# Mutating an antibody against a nuclear transport factor 2 family protein

An arginine near the target's C-terminus lies where loops from both antibody chains meet. The target is a Flavobacterium protein of the nuclear transport factor 2 family, possibly a single domain of it, and the binder is an antibody Fv. Every structure and binding effect here is computed rather than observed.

Target: MKIKTVCADKMILQSISESSVKGNKLSNESAAEFYKSIATIPSTMKFQEKILSYNIQIDGTMAHVWTPYEFYLNDKLSHTGVNTFTLFKEKDSWKIIYLIDTRRK

Starting antibody: VH: QVQLVQSGGGVVQPRRSLRLSCAASGFTFSNYDMHWVRQAPGKGLEWVAVIYSDGRSKYYADSVKGRFTVSRDNSKNTLYLQMNSLRAEDTSVYYCARAPGGYSIFLWFLNFIATWGQGTLVTVSS VL: QPVLTQPPSASGSPGQRVTISCSGSSSFDDWYEINWYQQLPGTAPKLLIYSDSFRASGVPDRFSGSKSGTSASLAISGLQSEDEAVYYCAATDGPFSPGTVFGGGTKLTVL

Predicted starting complex, target first:
């Protein structure tokens, strides 16, 4: 898995979960917590994120990527939303420094 | 192969304290969130607490908040439940249980209870 | 706080199909996922179904789960005498809350 090679060490991770019943919730997570959780995914659980499109803007050593998506858990549509990534070019490689998404049922 | 072996139960008087232990083996304990669930005699299941794999994030049912403390020692592969100010209604079989993994805001679907220990009875009686 | 309601009992004869319902209160939305547990007499619960409809490892395919709106069902086909147990539905609240809510349990009797 190459996720650590494309993510900055101090990457900030956030998610906005939307519910018409419970309201909207902003959540935060450290990169370390995220990596630890990926290591525990049971091999029998399958998930897939389908990226529907990319909108990319670059200013020097900064990039912003906007990706609408569909998320599938065990081949069943779970939720949709948009990912936003802010990247920094460190020497010869781009690193994600900030990720926030939206997700809704 | 996954095992959760519980100890520390017994009979205790009201307002006293008791600490339950749950020894884990057969998996990398430090990667998994852990739960406590209880069942009063002849009654249904009641969730009590969760502690995340890092040992810092802890959440409790309202019925025990302020009286019970969940903790873990990842170096000893052991989960604990410190129960203070015990009441008659705390009488239950207490189960420790393991989630299928560690919680992440992006892997939120890994928050269900998957594997259960054998249970230990706590009786709060004068 | 959502509440999960199950019938207190259900029954069937060997070979038959039974369903056990689980109804959520109005605070229950599409983010909630339903799990099902089997508790044989004198034993700890065992996971049968997670994420509404997916069988846990080693669970026979005659057990199935489904969810529609605020209601969920566990179906058991080809009923066997060893299926006599208490069945609990449980709900987890996706990204919103870390706790688990259990239904009151349904005692299944095999006649």
């Amino acid at each position: 898995m190459k996720i650590k090679t494309v993510c900055a060490d101090k990457m900030i991770l956030q998610s906005i979960s939307e519910s018409s019943v419970k309201g909207n919730k902003l959540s935060n997570e450290s990169a370390a917590e995220f990596y630890k959780s990926i290591a525990t995914i049971p091999s029998t659980m399958k998930f897939q994120e389908k990226i529907l499109s990319y909108n990319i803007q670059i200013d020097g050593t900064m990039a912003h990527v906007w990706t609408p998506y569909e998320f599938y858990l065990n081949d069943k549509l779970s939720h949709t939303g948009v990912n936003t990534f802010t990247l920094f070019k460190e020497k010869d490689s781009w690193k994600i420094i900030y990720l926030i998404d939206t997700r809704r049922k | 192969q996954v095992q959760l072996v519980q100890s520390g139960g017994g009979v205790v008087q009201p307002r006293r304290s008791l600490r339950l232990s749950c020894a884990a083996s057969g998996f990398t304990f430090s990667n998994y969130d852990m739960h406590w669930v209880r069942q009063a005699p002849g009654k249904g299941l009641e969730w009590v607490a969760v502690i995340y794999s890092d040992g810092r994030s802890k959440y409790y049912a309202d019925s025990v908040k302020g009286r019970f403390t969940v903790s873990r020692d990842n170096s000893k592969n052991t989960l604990y439940l410190q129960m203070n100010s015990l009441r008659a209604e705390d009488t239950s079989v207490y189960y420790c249980a393991r989630a299928p993994g560690g919680y992440s805001i992006f892997l939120w679907f890994l928050n269900f209870i998957a594997t259960w220990g054998q249970g230990t009875l706590v009786t709060v009686s004068s | 706080q959502p509440v999960l309601t199950q019938p207190p009992s259900a029954s069937g004869s060997p070979g038959q199909r039974v369903t056990i319902s689980c109804s959520g209160s109005s605070s229950f939305d599409d983010w909630y996922e339903i799990n099902w547990y089997q508790q044989l007499p004198g034993t700890a619960p065992k996971l049968l179904i997670y994420s509404d409809s997916f069988r846990a490892s080693g669970v026979p395919d005659r057990f199935s789960g489904s969810k529609s709106g605020t209601s969920a069902s566990l179906a058991i086909s080809g009923l066997q005498s060893e299926d006599e147990a208490v069945y609990y539905c449980a709900a987890t609240d996706g990204p919103f809350s870390p706790g688990t809510v259990f239904g009151g349990g349904t005692k299944l009797t095999v006649l």

Numbering is sequential along each chain. Antibody residues are marked heavy or light; unmarked residues are the target's. Each design is compared with the incumbent, the best so far.

## Heavy Ser104→His + Phe106→Ser + Phe109→Ser

In CDR-H3, heavy Ser104 hydrogen-bonds to Glu29, heavy Phe106 rests on Leu13, Ser15, Phe34 and Leu99, and heavy Phe109 covers Met45, Phe47, Phe71 and Leu73. What would you expect from these mutations?

Expect roughly unchanged binding; the incumbent stays. The histidine leans on Glu29, but both new serines lose most or all contact. Heavy Leu110 reaches Phe47 and light Glu33 pairs with Lys105, perhaps compensating, though the contacts don't fully explain the tie.

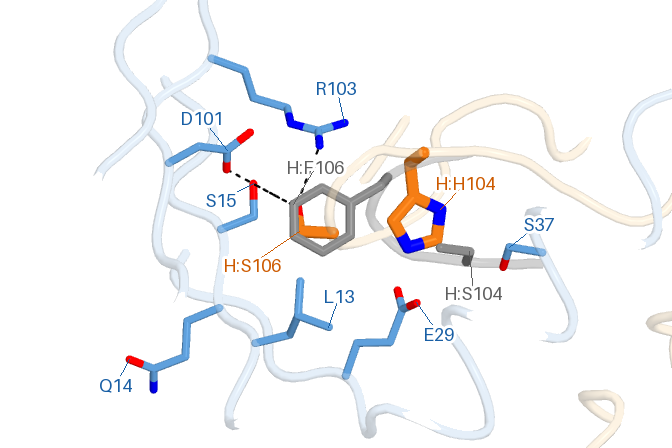
Heavy Phe106→Ser + Ser104→His near Leu13, Ser15 and Glu29, with old side chains gray, new ones orange and target residues blue. The close-ups each come from a single predicted structure, whose polar contacts are dashed; the text counts only contacts that most of the models share.

## Heavy Pro100→Asp + Gly102→Tyr + Leu110→Tyr

Heavy Pro100 grazes Thr40 and Pro42, heavy Gly102's backbone bonds to Ser37 and Thr40, and heavy Leu110 touches Met45. Is it true that these mutations would leave binding unaffected?

No, predicted binding drops sharply. The aspartate finds no partner, and the tyrosines merely brush Ile41 and Lys105. Their bulk may unseat the loop from the target's helix.

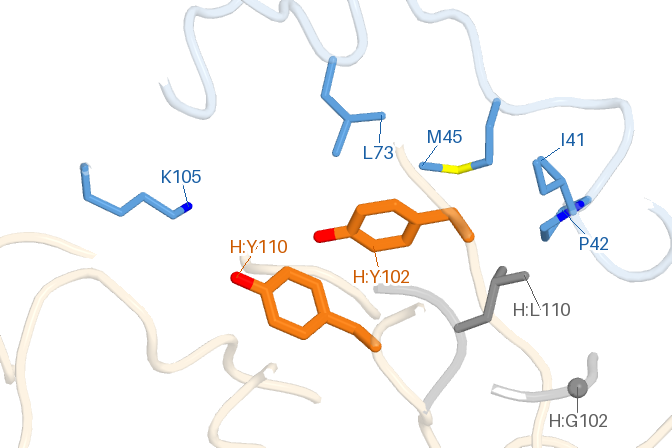
Heavy Gly102→Tyr + Leu110→Tyr near Ile41, Met45 and Lys105, with the old binder overlaid on the new pose.

## Heavy Pro100→Ala + Trp108→Asp

Heavy Pro100 skims Thr40 and Pro42, while heavy Trp108 lies against His79. What's the verdict on this pair?

Favourable: modelled binding improves, and this becomes the incumbent. The alanine sits much as proline did, while the aspartate forms a salt bridge with Arg103. Charge pairing plausibly suits this basic spot better than a large ring, though neither mutation is tested alone.

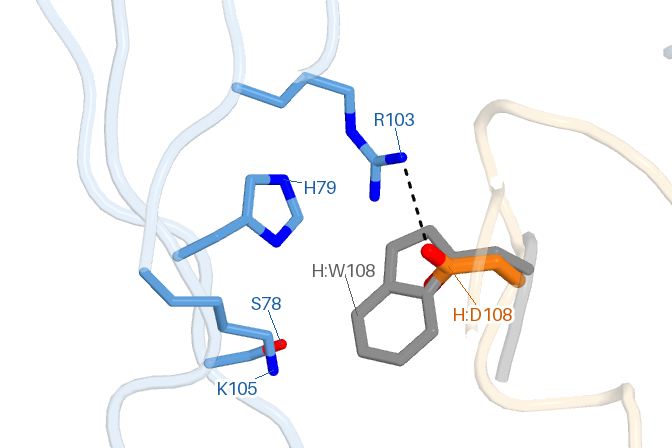
Heavy Trp108→Asp beside His79, Arg103 and Lys105.

## Heavy Asn31→Tyr + light Asp30→Glu

Heavy Asn31 in CDR-H1 touches Thr40, and light Asp30 in CDR-L1 touches Lys105. What would you expect from enlarging both?

Expect stronger binding, probably; both mutations carry forward. The tyrosine spreads across Lys36, Ala39 and Thr40. The glutamate keeps Lys105, reaches Ser19 and hydrogen-bonds to Ser20's side chain and backbone. Extra reach at either position could account for the gain.

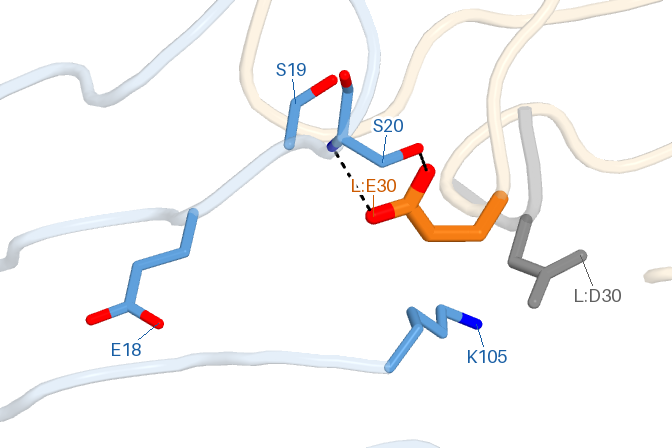
Light Asp30→Glu with Ser19, Ser20 and Lys105.

## Heavy Tyr31→Trp + light Asp52→Ser

Heavy Tyr31 covers Lys36, Ala39 and Thr40; light Asp52 in CDR-L2 just reaches Lys76. Would binding be unaffected?

No, it is predicted to drop. Tryptophan covers the same residues, the serine loses contact, and heavy Ser30 loses its backbone bond to Lys36. The larger ring seems to add nothing, and removing an acid near lysine may cost some attraction.

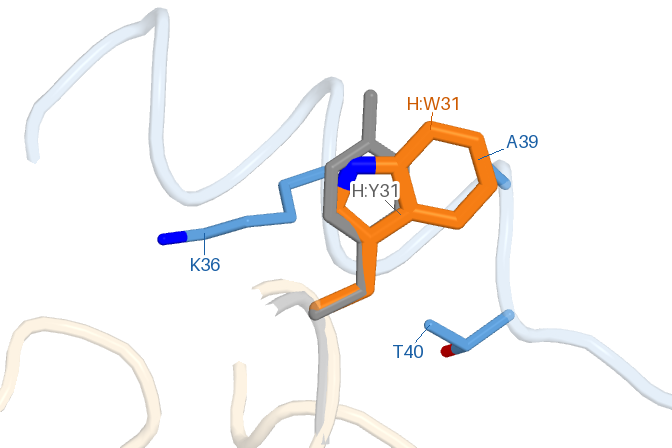
Heavy Tyr31→Trp against Lys36, Ala39 and Thr40.

## Heavy Ser30→Gln + Leu110→Phe

Heavy Ser30 bonds to Lys36 through its backbone, and heavy Leu110 nestles against Ile41 and Met45. What's the verdict here?

Unfavourable, with weaker predicted binding. The glutamine loses the bond. The phenylalanine adds Phe47, but heavy Leu107 leaves Ile41 and heavy Phe109 leaves Met45, suggesting that the ring crowds its neighbours.

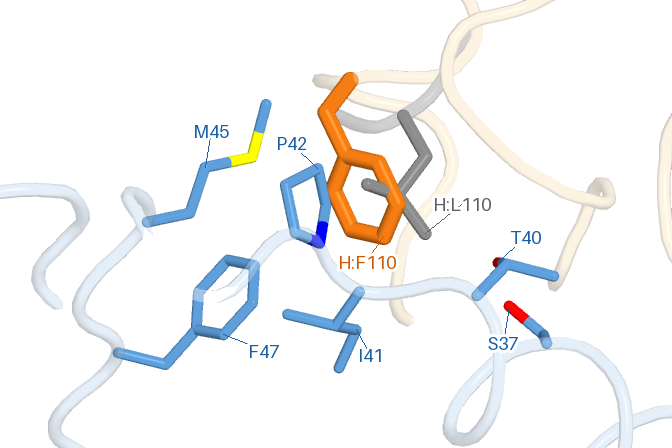
Heavy Leu110→Phe among Ile41, Met45 and Phe47.

## Heavy Phe106→Ser + light Phe54→Leu

Heavy Phe106 contacts Leu13, Ser15, Glu29, Phe34, Leu99 and Asp101. Light Phe54 meets Leu73, Asn74 and Lys76. What would you expect if both rings went?

Expect much weaker binding. The serine retains only Phe34 and bonds to Glu29 through its backbone, while the leucine loses Lys76. Reduced nonpolar burial is a likely cause, but heavy Phe106→Ser was tolerated earlier, so its cost may depend on the accompanying residues.

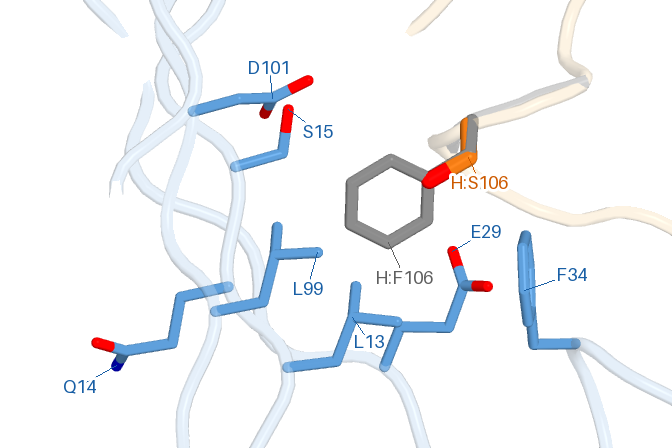
Heavy Phe106→Ser near Leu13, Phe34 and Leu99.

## Heavy Gly102→Leu + Tyr103→Gln + Phe109→Leu

Heavy Gly102 bonds to Ser37 and Thr40, heavy Tyr103 brushes Ser37, and heavy Phe109 contacts Met45, Phe71 and Leu73. Is it true that binding would stay the same?

No, computed binding falls. Heavy Leu102 touches Lys36 and Ser37 but keeps only the Thr40 bond, the glutamine grazes Glu29, and heavy Leu109 trades Met45 for Phe47. As with tyrosine, replacing the glycine may hinder close backbone approach.

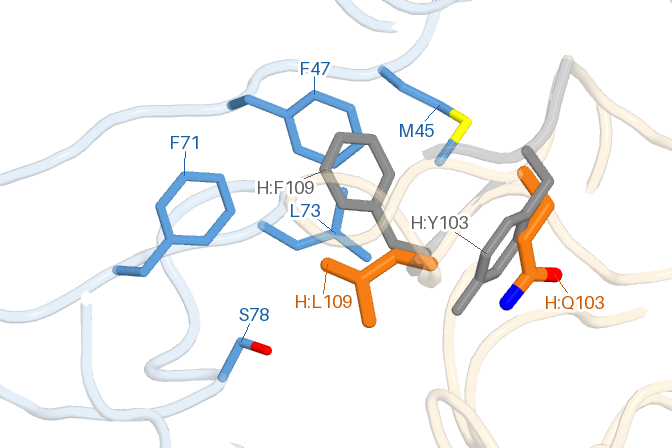
Heavy Phe109→Leu + Tyr103→Gln, with Met45, Phe47, Phe71 and Leu73.

## Light Tyr32→Lys + Tyr50→Ser

Light Tyr32 lies at the edge of Lys22. Light Tyr50, a framework residue, touches Met45 and hydrogen-bonds to Asn74. What's the verdict on replacing them?

Unfavourable: modelled binding weakens. The new lysine puts positive charge beside Lys22, and the serine no longer reaches the target. Repulsion and lost contact could each contribute.

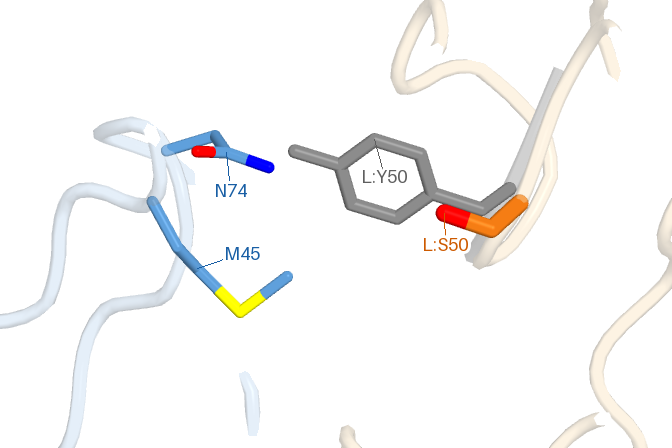
Light Tyr50→Ser near Met45 and Asn74.

## Heavy Asp33→Ser + light Pro95→Asn + light Ser97→Asp

In CDR-L3, light Pro95 touches Ser17 and makes a backbone bond to Lys25. Heavy Asp33 and light Ser97 have no lasting target contact. What would you expect from this combination?

Expect stronger binding, probably, making this the incumbent. The asparagine keeps both contacts and adds a hydrogen bond to Ser17, while light Asp97 approaches Lys22. Heavy Ser33 remains out of contact. Elsewhere, heavy Ser53 bonds to Glu33 and light Tyr32 to Lys22, so better polar pairing may explain the gain.

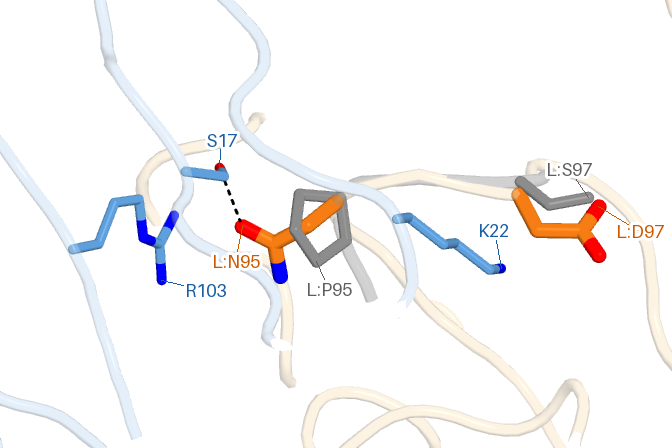
Light Pro95→Asn + Ser97→Asp near Ser17, Lys22 and Arg103.

## Heavy Tyr32→Ile + light Glu30→Leu

Heavy Tyr32 touches Thr40. Light Glu30 contacts Ser19 and Lys105 and bonds to Ser20. Is it true that these mutations would leave binding unaffected?

Yes, essentially unaffected in the prediction, so the incumbent stays. Isoleucine still reaches Thr40, while leucine keeps only Lys105. The Ser20 bonds appear dispensable here.

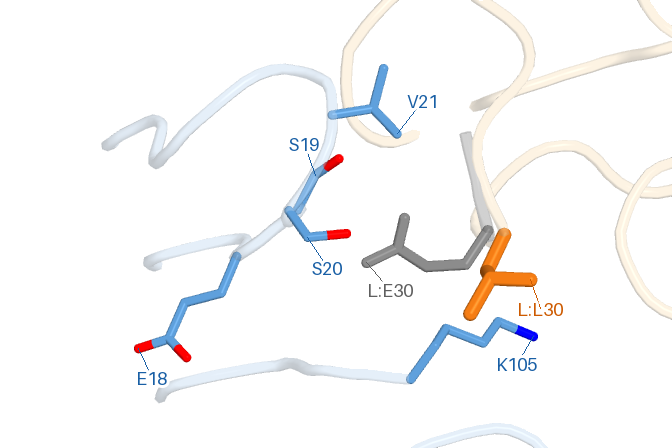
Light Glu30→Leu beside Ser19, Ser20 and Lys105.

## Heavy Asp54→Glu + heavy Phe106→Trp + light Glu30→Pro

Heavy Asp54 in CDR-H2 sits near the similarly charged Glu33, heavy Phe106 occupies the Leu13, Phe34 and Leu99 patch, and light Glu30 bonds to Ser20. What's the verdict?

Unfavourable, with weaker predicted binding. Tryptophan adds Gln14 and a hydrogen bond to Asp101, but heavy Glu54 now presses against Glu33 and proline keeps only Lys105. Since leucine was tolerated there, proline's rigidity or the acid clash is more suspect than the lost bonds.

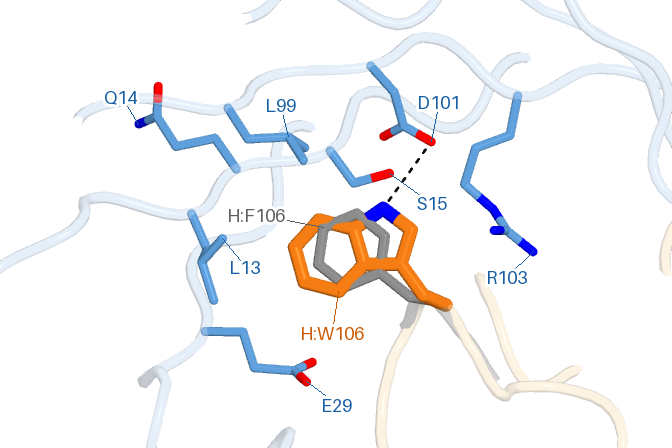
Heavy Phe106→Trp with Leu13, Gln14, Leu99 and Asp101.

## Heavy Leu110→Thr + light Phe54→Leu

Heavy Leu110 lies against Ile41 and Met45, and light Phe54 against Leu73, Asn74 and Lys76. What would you expect from shrinking both?

Expect weaker binding, likely. Threonine only skims Pro42 and Met45, and leucine keeps just Asn74. Light Glu33 also loses its salt bridge to Lys105. The smaller side chains probably leave nonpolar surface poorly covered.

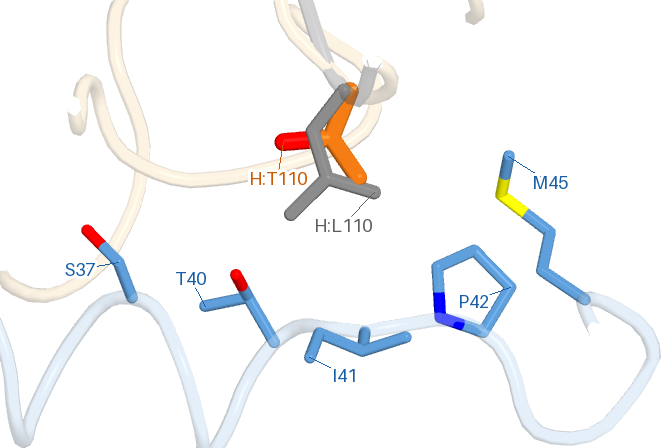
Heavy Leu110→Thr near Ile41, Pro42 and Met45.

## Light Ser51→Pro + Phe96→Met

Light Ser51 grazes Leu73, while light Phe96 spans Ser17, Glu18, Ser19, Lys22 and Lys25. Would binding stay the same?

No, it is expected to drop. Proline sits much like serine, but methionine touches only Lys25, and light Asn95 loses its backbone bond there. A broad ring may hold this stretch better than a flexible chain.

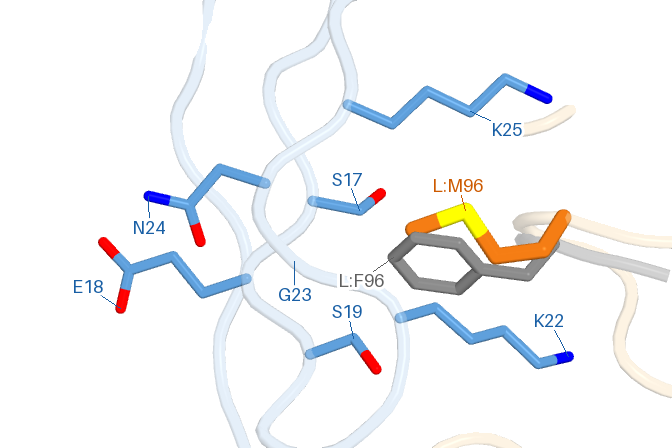
Light Phe96→Met with Ser17, Ser19, Lys22 and Lys25.

## Heavy Ser53→Asn + Leu107→Gln

Heavy Ser53 hydrogen-bonds to Glu33, and heavy Leu107 rests along Ser37, Ile38 and Ile41. What's the verdict on these amides?

Unfavourable: computed binding weakens. Asparagine preserves the Glu33 bond. Glutamine bonds to Ser37 but leaves Ile38, and heavy Gly102 loses its own Ser37 bond. A polar group probably suits these isoleucines poorly.

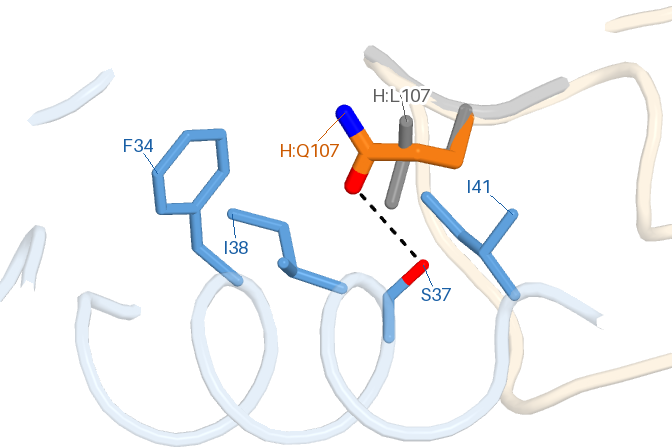
Heavy Leu107→Gln against Ser37, Ile38 and Ile41.

## What the target wants

The best design carries heavy Asn31→Tyr + Asp33→Ser + Pro100→Ala + Trp108→Asp and light Asp30→Glu + Pro95→Asn + Ser97→Asp. It is predicted to bind far better than the start, with a confidently modelled interface.

Final antibody: VH: QVQLVQSGGGVVQPRRSLRLSCAASGFTFSYYSMHWVRQAPGKGLEWVAVIYSDGRSKYYADSVKGRFTVSRDNSKNTLYLQMNSLRAEDTSVYYCARAAGGYSIFLDFLNFIATWGQGTLVTVSS VL: QPVLTQPPSASGSPGQRVTISCSGSSSFDEWYEINWYQQLPGTAPKLLIYSDSFRASGVPDRFSGSKSGTSASLAISGLQSEDEAVYYCAATDGNFDPGTVFGGGTKLTVL

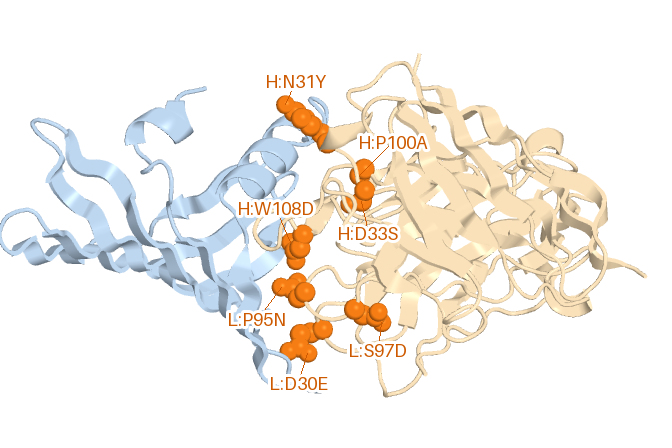
The final complex, with the target pale blue, the binder pale orange and mutated side chains as orange spheres.

The predictions favour a nonpolar CDR-H3: heavy Phe106 against Leu13, Phe34 and Leu99, heavy Phe109 against Phe71 and Leu73, and heavy Leu107 and Leu110 around Ile41. The leucines are the steadier preference, since one design tolerates losing both phenylalanines. Aromatics suit the edges, at heavy Tyr31 and light Trp31, Tyr50, Phe54 and Phe96.

Basic target residues favour acidic partners: heavy Asp108 for Arg103, light Asp93 for Lys22 and light Glu33 for Lys105. Light Asn95 supplies a hydrogen bond to Ser17, while light position 30 accepts glutamate or leucine.

The predictions disfavour bulk at heavy Gly102, rings or threonine at heavy Leu110, a polar replacement for heavy Leu107, positive charge beside Lys22 and a longer acid beside Glu33. Because every design combines mutations, each single-position preference remains an inference.